User: How does a small protein grip a site that mixes exposed strand backbone, greasy side chains and a polar, acidic loop? The target is a bacteriophage minor capsid protein from Weissella bombi.

Target sequence: MTDKPSIALFPIPGGRTTVQYFNGTKEMDFAWQLMVQEESPQDTAAIMWAIYGALTDENLVLDSTDDSFEFNYMTPNQPELEGEKNNMTVWSLSGTANLTI

Starting minibinder: SNVVERRVLVEIEDDKATEYILERDKDGNIKVIIKEYEKDKDGKFVLKREEIKEFGDDDDIPEELKKKLKKLPPNDTKAQTEFFAQLLEALTF

Here is the predicted structure of the unmutated complex.
Amino acid sequence: MTDKPSIALFPIPGGRTTVQYFNGTKEMDFAWQLMVQEESPQDTAAIMWAIYGALTDENLVLDSTDDSFEFNYMTPNQPELEGEKNNMTVWSLSGTANLTI
Amino acid sequence: SNVVERRVLVEIEDDKATEYILERDKDGNIKVIIKEYEKDKDGKFVLKREEIKEFGDDDDIPEELKKKLKKLPPNDTKAQTEFFAQLLEALTF
Repeated sequence: MTDKPSIALFPIPGGRTTVQYFNGTKEMDFAWQLMVQEESPQDTAAIMWAIYGALTDENLVLDSTDDSFEFNYMTPNQPELEGEKNNMTVWSLSGTANLTI
Repeated sequence: SNVVERRVLVEIEDDKATEYILERDKDGNIKVIIKEYEKDKDGKFVLKREEIKEFGDDDDIPEELKKKLKKLPPNDTKAQTEFFAQLLEALTF
């Protein structure tokens, strides 16, 4: 993370194949993490909870443009306050996405 | 197909976002793809520019870029890279 207000999205360990089909396709959990930092504690929390709302929306659909995956569902964890650094508040959200590939 | 390692990171700052993708092939060649997005009128991130940089080995990669990418776990599928692009485009806040 920089020393400026920002959001970062990245993969984390913990993904795994959940279903293997005979035709070679598989369902897997892809683990990800998102971090929000802002100078205002209120703004940092507000941004994180807005993101959480988008990720828990039961109508969430992610369509690949290159047919590399089919999105099945998202399982976000609850947002967590990580602390404060350089006059900024940091919140973290992790979760998994179940994809067919 | 020849890619044996991928790493991906999305950073969002204000109304701009950048997806960084590192791909390493079997011969050790490194490609860094930088996709730049801007929010449109509806608040959706839309891809505006893509830059591809190539390096012969890790020592040729600019230190700032290397620091962003080296602490991330590798991913081994193009699907994961595409997933982050689509997730970015689905976020509105």

Reply: It has to replace the water around each with a suitable partner. Here the binder's first strand forms backbone hydrogen bonds with target I7 and L9, while its second helix lies across target F30, W32 and F69 and reaches the loop around target D66. All structures and binding outcomes here are computed, not measured. Each step makes a substitution in the incumbent, the best design so far.

User: Can I order V8P without worrying about losing binding?

Reply: No, predicted binding drops. Binder V8, in the first strand, rests against target P11, and proline keeps that contact. The cost may lie in the backbone, since proline lacks an amide hydrogen and fits poorly in most strands. The starting design remains the incumbent.

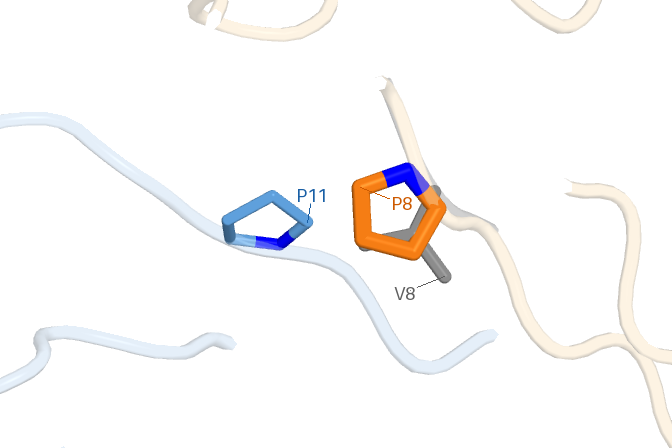
V8P beside target P11, with the old side chain gray, the new one orange and target residues blue. Here and below, any dashes link polar atoms that lie close in one sampled model; the discussion ignores those that don't recur across predictions.

User: Is binding preserved, improved or reduced following E82R?

Reply: Reduced, in the prediction. Binder E82, on the second helix, hydrogen-bonds to the side chain and backbone of target T65 but sits near the like-charged target D66. Arginine forms a salt bridge with D66, yet gives up the backbone bond and contact with target S64, while binder K78 loses its own bridge to D66. The trade apparently costs more than it gains.

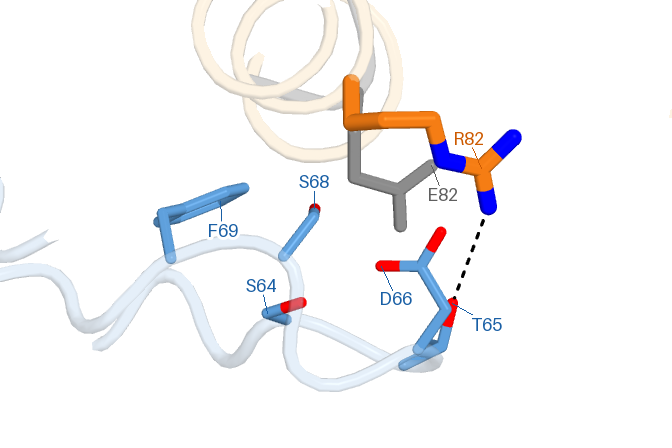
E82R with target S64, T65, D66, S68 and F69.

User: Does F93R retain, exceed or fall short of the incumbent's binding?

Reply: It is predicted to fall far short. Binder F93, at the end of the chain, nestles against target I7, I47 and I51. With arginine, no reliable bound arrangement emerges, plausibly because these hydrocarbon side chains offer a charge nothing in return for shedding water.

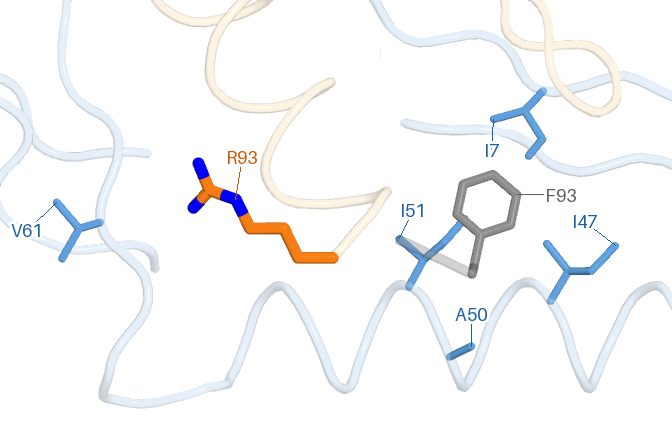
F93R laid onto the earlier design's pose, near target I7, I47, A50 and I51.

User: Can I make F84Y without losing binding?

Reply: No, binding is expected to drop. Binder F84, on the second helix, sits among target L9, F10, P11, F30 and W32. Tyrosine adds a hydrogen bond to the backbone of target A31 but loses F30. The new bond may not repay the cost of fitting a hydroxyl into this greasy pocket.

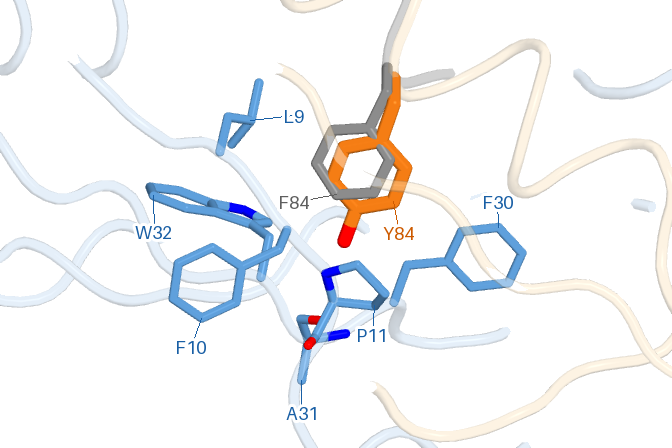
F84Y among target L9, F10, P11, F30, A31 and W32.

User: Does Q86N preserve, improve or reduce binding?

Reply: It reduces predicted binding. Binder Q86, on the second helix, touches target D63 and F69. The shorter asparagine keeps F69 and bonds to the D63 backbone, but binder E82 loses its hydrogen bonds to target T65. A local gain seems to unsettle a neighbor.

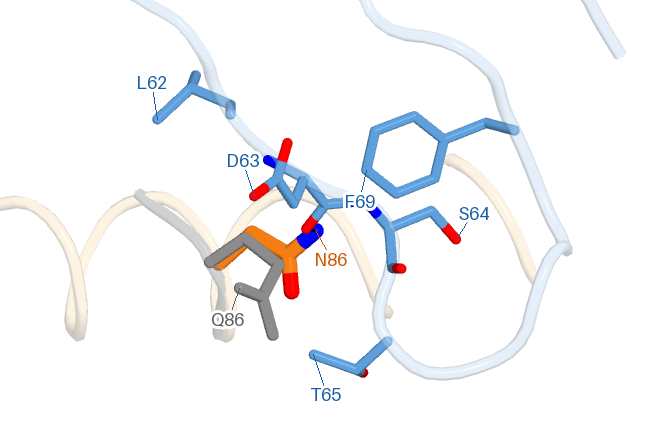
Q86N beside target L62, D63, S64, T65 and F69.

User: Determine whether F84K retains, exceeds or falls short of the incumbent's binding.

Reply: It falls far short in the prediction. Where phenylalanine fills the pocket around target L9 and W32, the lysine variant cannot be placed with confidence. Burying a charge in place of a flat, nonpolar ring is the likely problem.

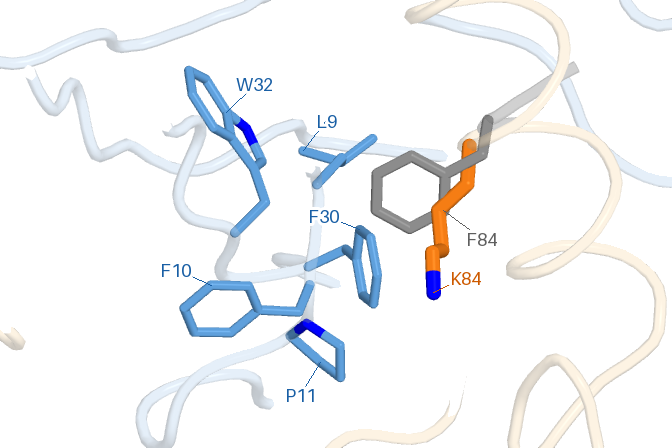
F84K with target L9, F10, P11, F30 and W32.

User: Can I order L9I in the binder without sacrificing binding?

Reply: Yes, predicted binding improves, and this becomes the incumbent. Both side chains touch target F10 from the first strand. Nearby, binder K70 gains target F10 and P11, binder L72 shifts from F10 to P11, and binder P73 leaves target I12. Isoleucine branches at its beta carbon, which generally favors strands, so a steadier strand or the rearranged loop contacts may account for the gain.

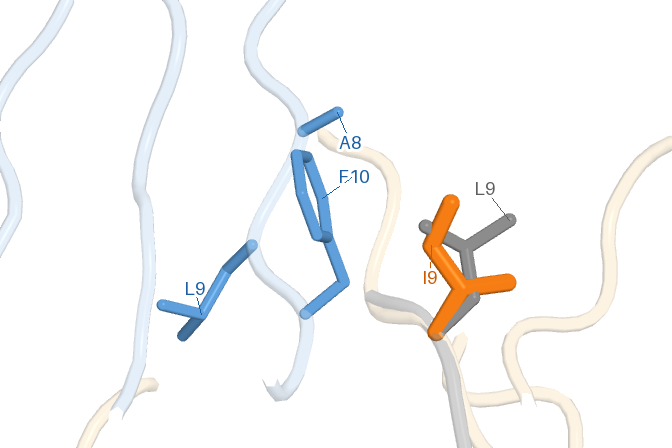
Binder L9I beside target A8, L9 and F10.

User: With L9I carried forward, is binding preserved, improved or reduced following F84L?

Reply: Reduced, as modelled. In this incumbent, binder F84 meets target L9, F10, P11 and W32. Leucine keeps L9 and F10 and reaches target F30, but loses P11 and W32. Being hydrophobic appears insufficient without the ring's breadth.

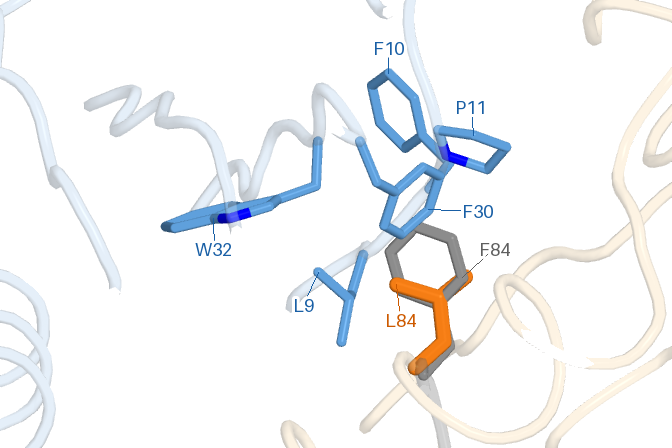
F84L among target L9, F10, P11, F30 and W32.

User: Does F84W match, exceed or fall short of the incumbent?

Reply: Its computed binding falls far short. Tryptophan keeps all of phenylalanine's partners and adds target F30, though binder K70 leaves target F10 and P11. Those contacts do not explain so large a drop. Taken with tyrosine, lysine and leucine, it suggests a nonpolar pocket closely fitted to phenylalanine's shape.

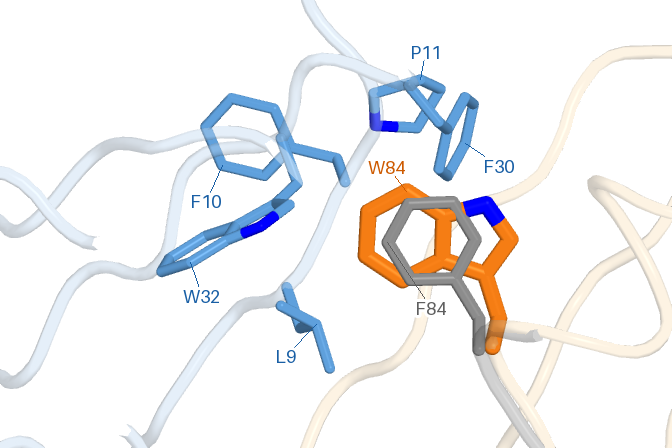
F84W among target L9, F10, P11, F30 and W32.

User: Can I introduce Q86D and keep binding?

Reply: No, predicted binding weakens. Glutamine here lies against target L62, D63 and F69. Aspartate keeps F69, touches target S64 and hydrogen-bonds to target T65, but leaves L62 and D63. Like asparagine, it may be too short, and it also brings negative charge to an acidic loop.

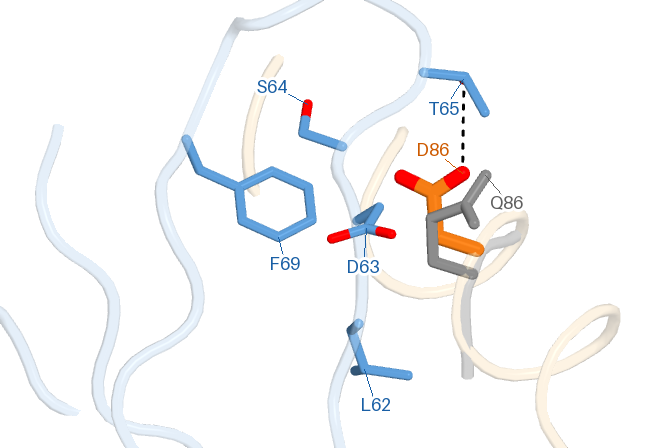
Q86D beside target L62, D63, S64, T65 and F69.

User: Is binding preserved, improved or reduced after A79E?

Reply: Reduced, according to the prediction. Binder A79, on the second helix, tucks against target S68 and F69. Glutamate keeps S68 but trades F69 for target F30 and I101, nonpolar neighbors that probably suit a carboxylate poorly.

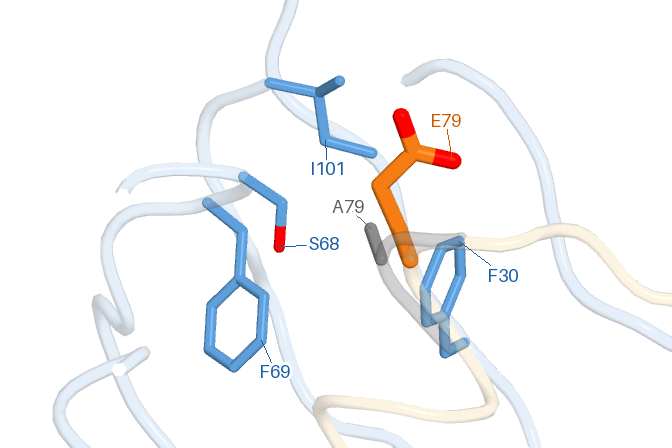
A79E with target F30, S68, F69 and I101.

User: Does V10A retain, exceed or fall short of the incumbent's binding?

Reply: It is predicted to fall far short. Binder V10, in the first strand, both touches target L9 and shares a backbone hydrogen bond with it. Alanine keeps both interactions, so its contacts alone do not explain the loss. It buries less surface and favors strands less, either of which could weaken the pairing.

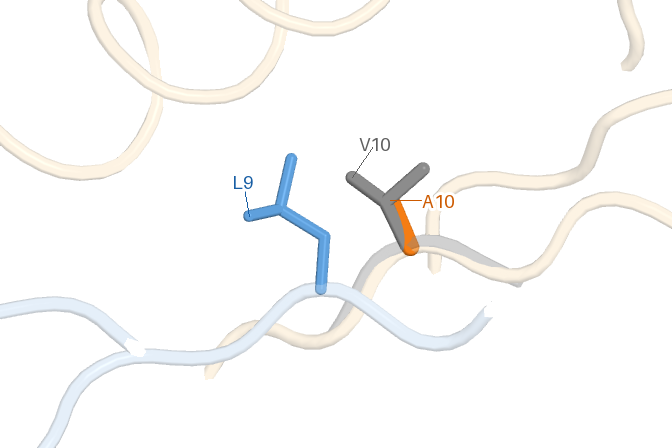
V10A opposite target L9.

User: Can I order E19L without worrying about binding?

Reply: Yes, binding is expected to improve, and E19L joins L9I in the incumbent. Position 19 lies in the binder's second strand, where neither residue makes lasting contact with the target, and binder I9 actually loosens its contact with target F10. The interface does not explain this gain. Leucine might stabilize the binder's own sheet, but that is conjecture.

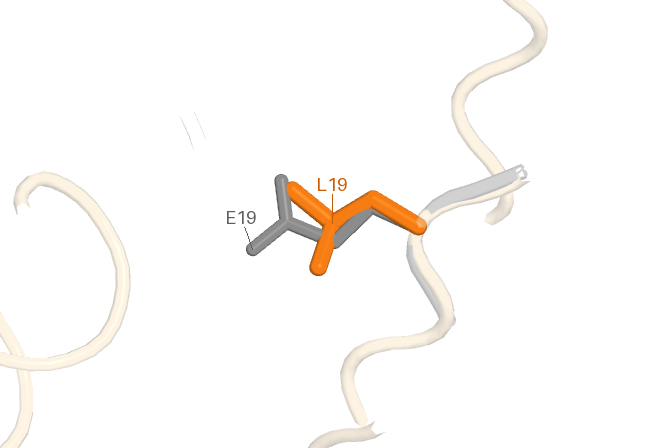
E19L, with no target residue close enough to be drawn.

User: Does L87N leave binding preserved, improved or reduced?

Reply: Greatly reduced, in the prediction. Binder L87 presses on target L9 from the second helix, and the asparagine variant yields no dependable complex. Binder V10 and F84 also meet target L9, so a polar amide here probably disrupts a hydrophobic cluster linking strand, helix and target.

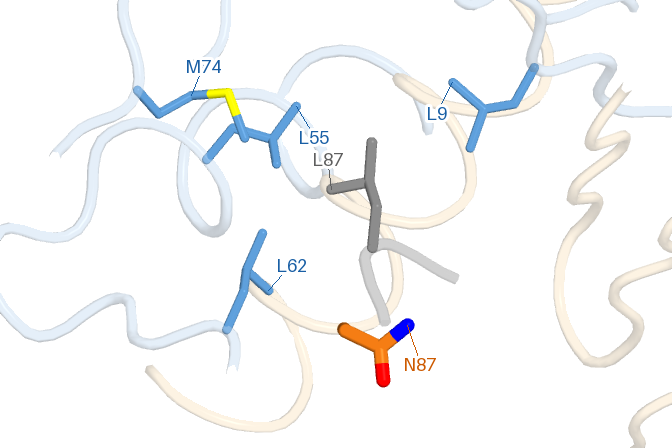
L87N laid onto the earlier design's pose, near target L9, L55, L62 and M74.

User: Determine whether I9V retains, exceeds or falls short of the incumbent's binding.

Reply: It retains about the same predicted binding. Binder I9 now only grazes target A8, L9 and F10, and valine brushes L9 and F10, while binder L91 gains target L34. Both residues are beta-branched, consistent with strand preference mattering more here than bulk. The incumbent keeps I9.

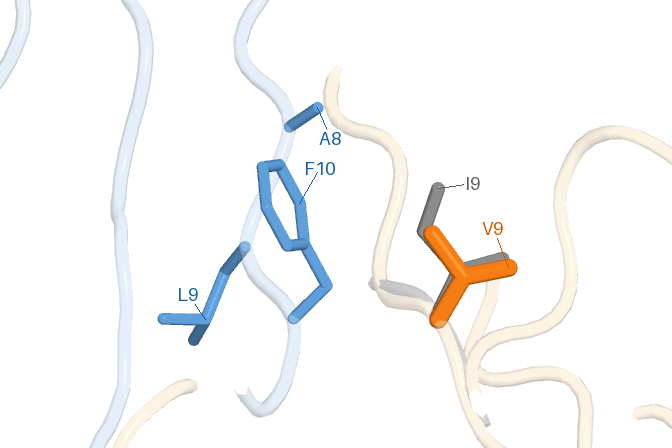
I9V beside target A8, L9 and F10.

User: Can I take the step to K70L without losing binding?

Reply: No, modelled binding drops. Binder K70 reaches from a loop to lie against target F10 and P11, whereas leucine finds no consistent partner. Binder N75 and D76 also lose target M28 and I101, respectively. Lysine's long hydrocarbon stem may supply packing while its charged tip stays in water.

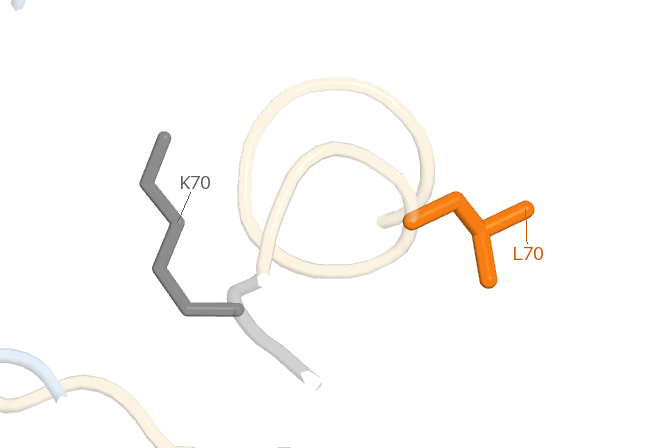
K70L with the old binder laid onto the new pose and no target residue close enough to be drawn.

User: Is binding preserved, improved or reduced following V10I?

Reply: Preserved, as predicted. Isoleucine keeps valine's backbone bond and side-chain contact with target L9, and binder I9 regains firmer contact with target F10. Set beside alanine, this suggests that valine already supplies enough branched, nonpolar bulk. The incumbent keeps V10.

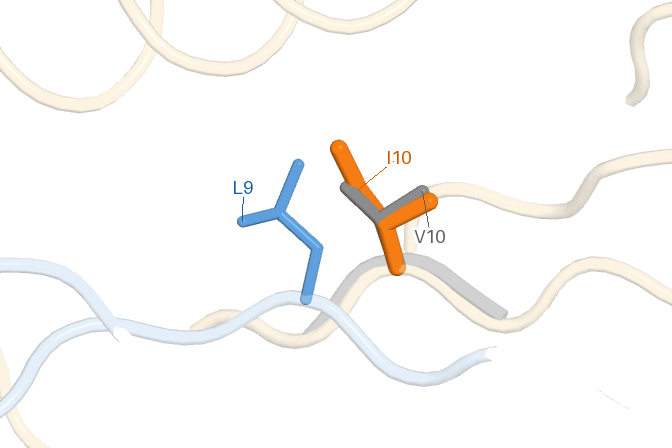
V10I opposite target L9.

User: Which design comes out best?

Reply: The one carrying L9I and E19L, whose predicted binding is far better than that of the start, with a confidently modelled interface.

Final sequence: SNVVERRVIVEIEDDKATLYILERDKDGNIKVIIKEYEKDKDGKFVLKREEIKEFGDDDDIPEELKKKLKKLPPNDTKAQTEFFAQLLEALTF

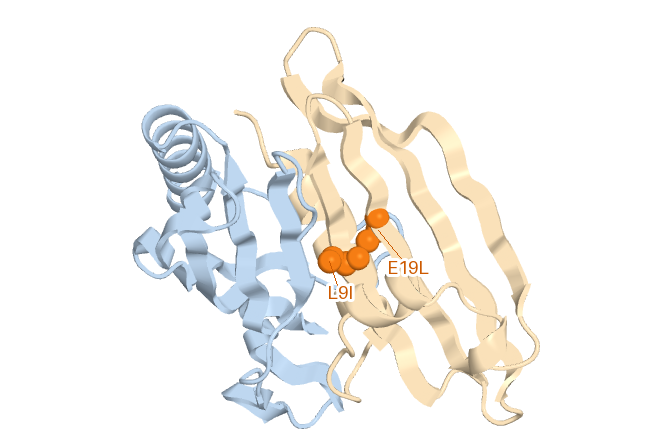
The whole final complex, with the target pale blue, the binder pale orange and the L9I and E19L side chains as orange spheres.

User: What does this target want from a binder?

Reply: The predictions favor a paired strand beside a helix with a closely fitted hydrophobic face. Binder V10 and I12 pair with target L9 and I7, and valine or isoleucine suits binder positions 9 and 10. On the helix, F84 fills the pocket by target P11 and W32, and L87 covers target L9. Binder F83 is also deeply engaged, though no step tests it, and binder F93 covers target I7, I47 and I51.

At the rim, the predictions favor keeping the binder's long K70, small A79, hydrogen-bonding E82 and full-length Q86. Away from the interface, they prefer leucine to glutamate at 19.

They weigh most heavily against charged or polar replacements for the hydrophobic anchors, as in F84K, L87N and F93R, and against tryptophan at 84 or alanine at 10. They also disfavor proline at 8, tyrosine or leucine at 84, and new hydrogen bonds or salt bridges bought at the expense of existing contacts.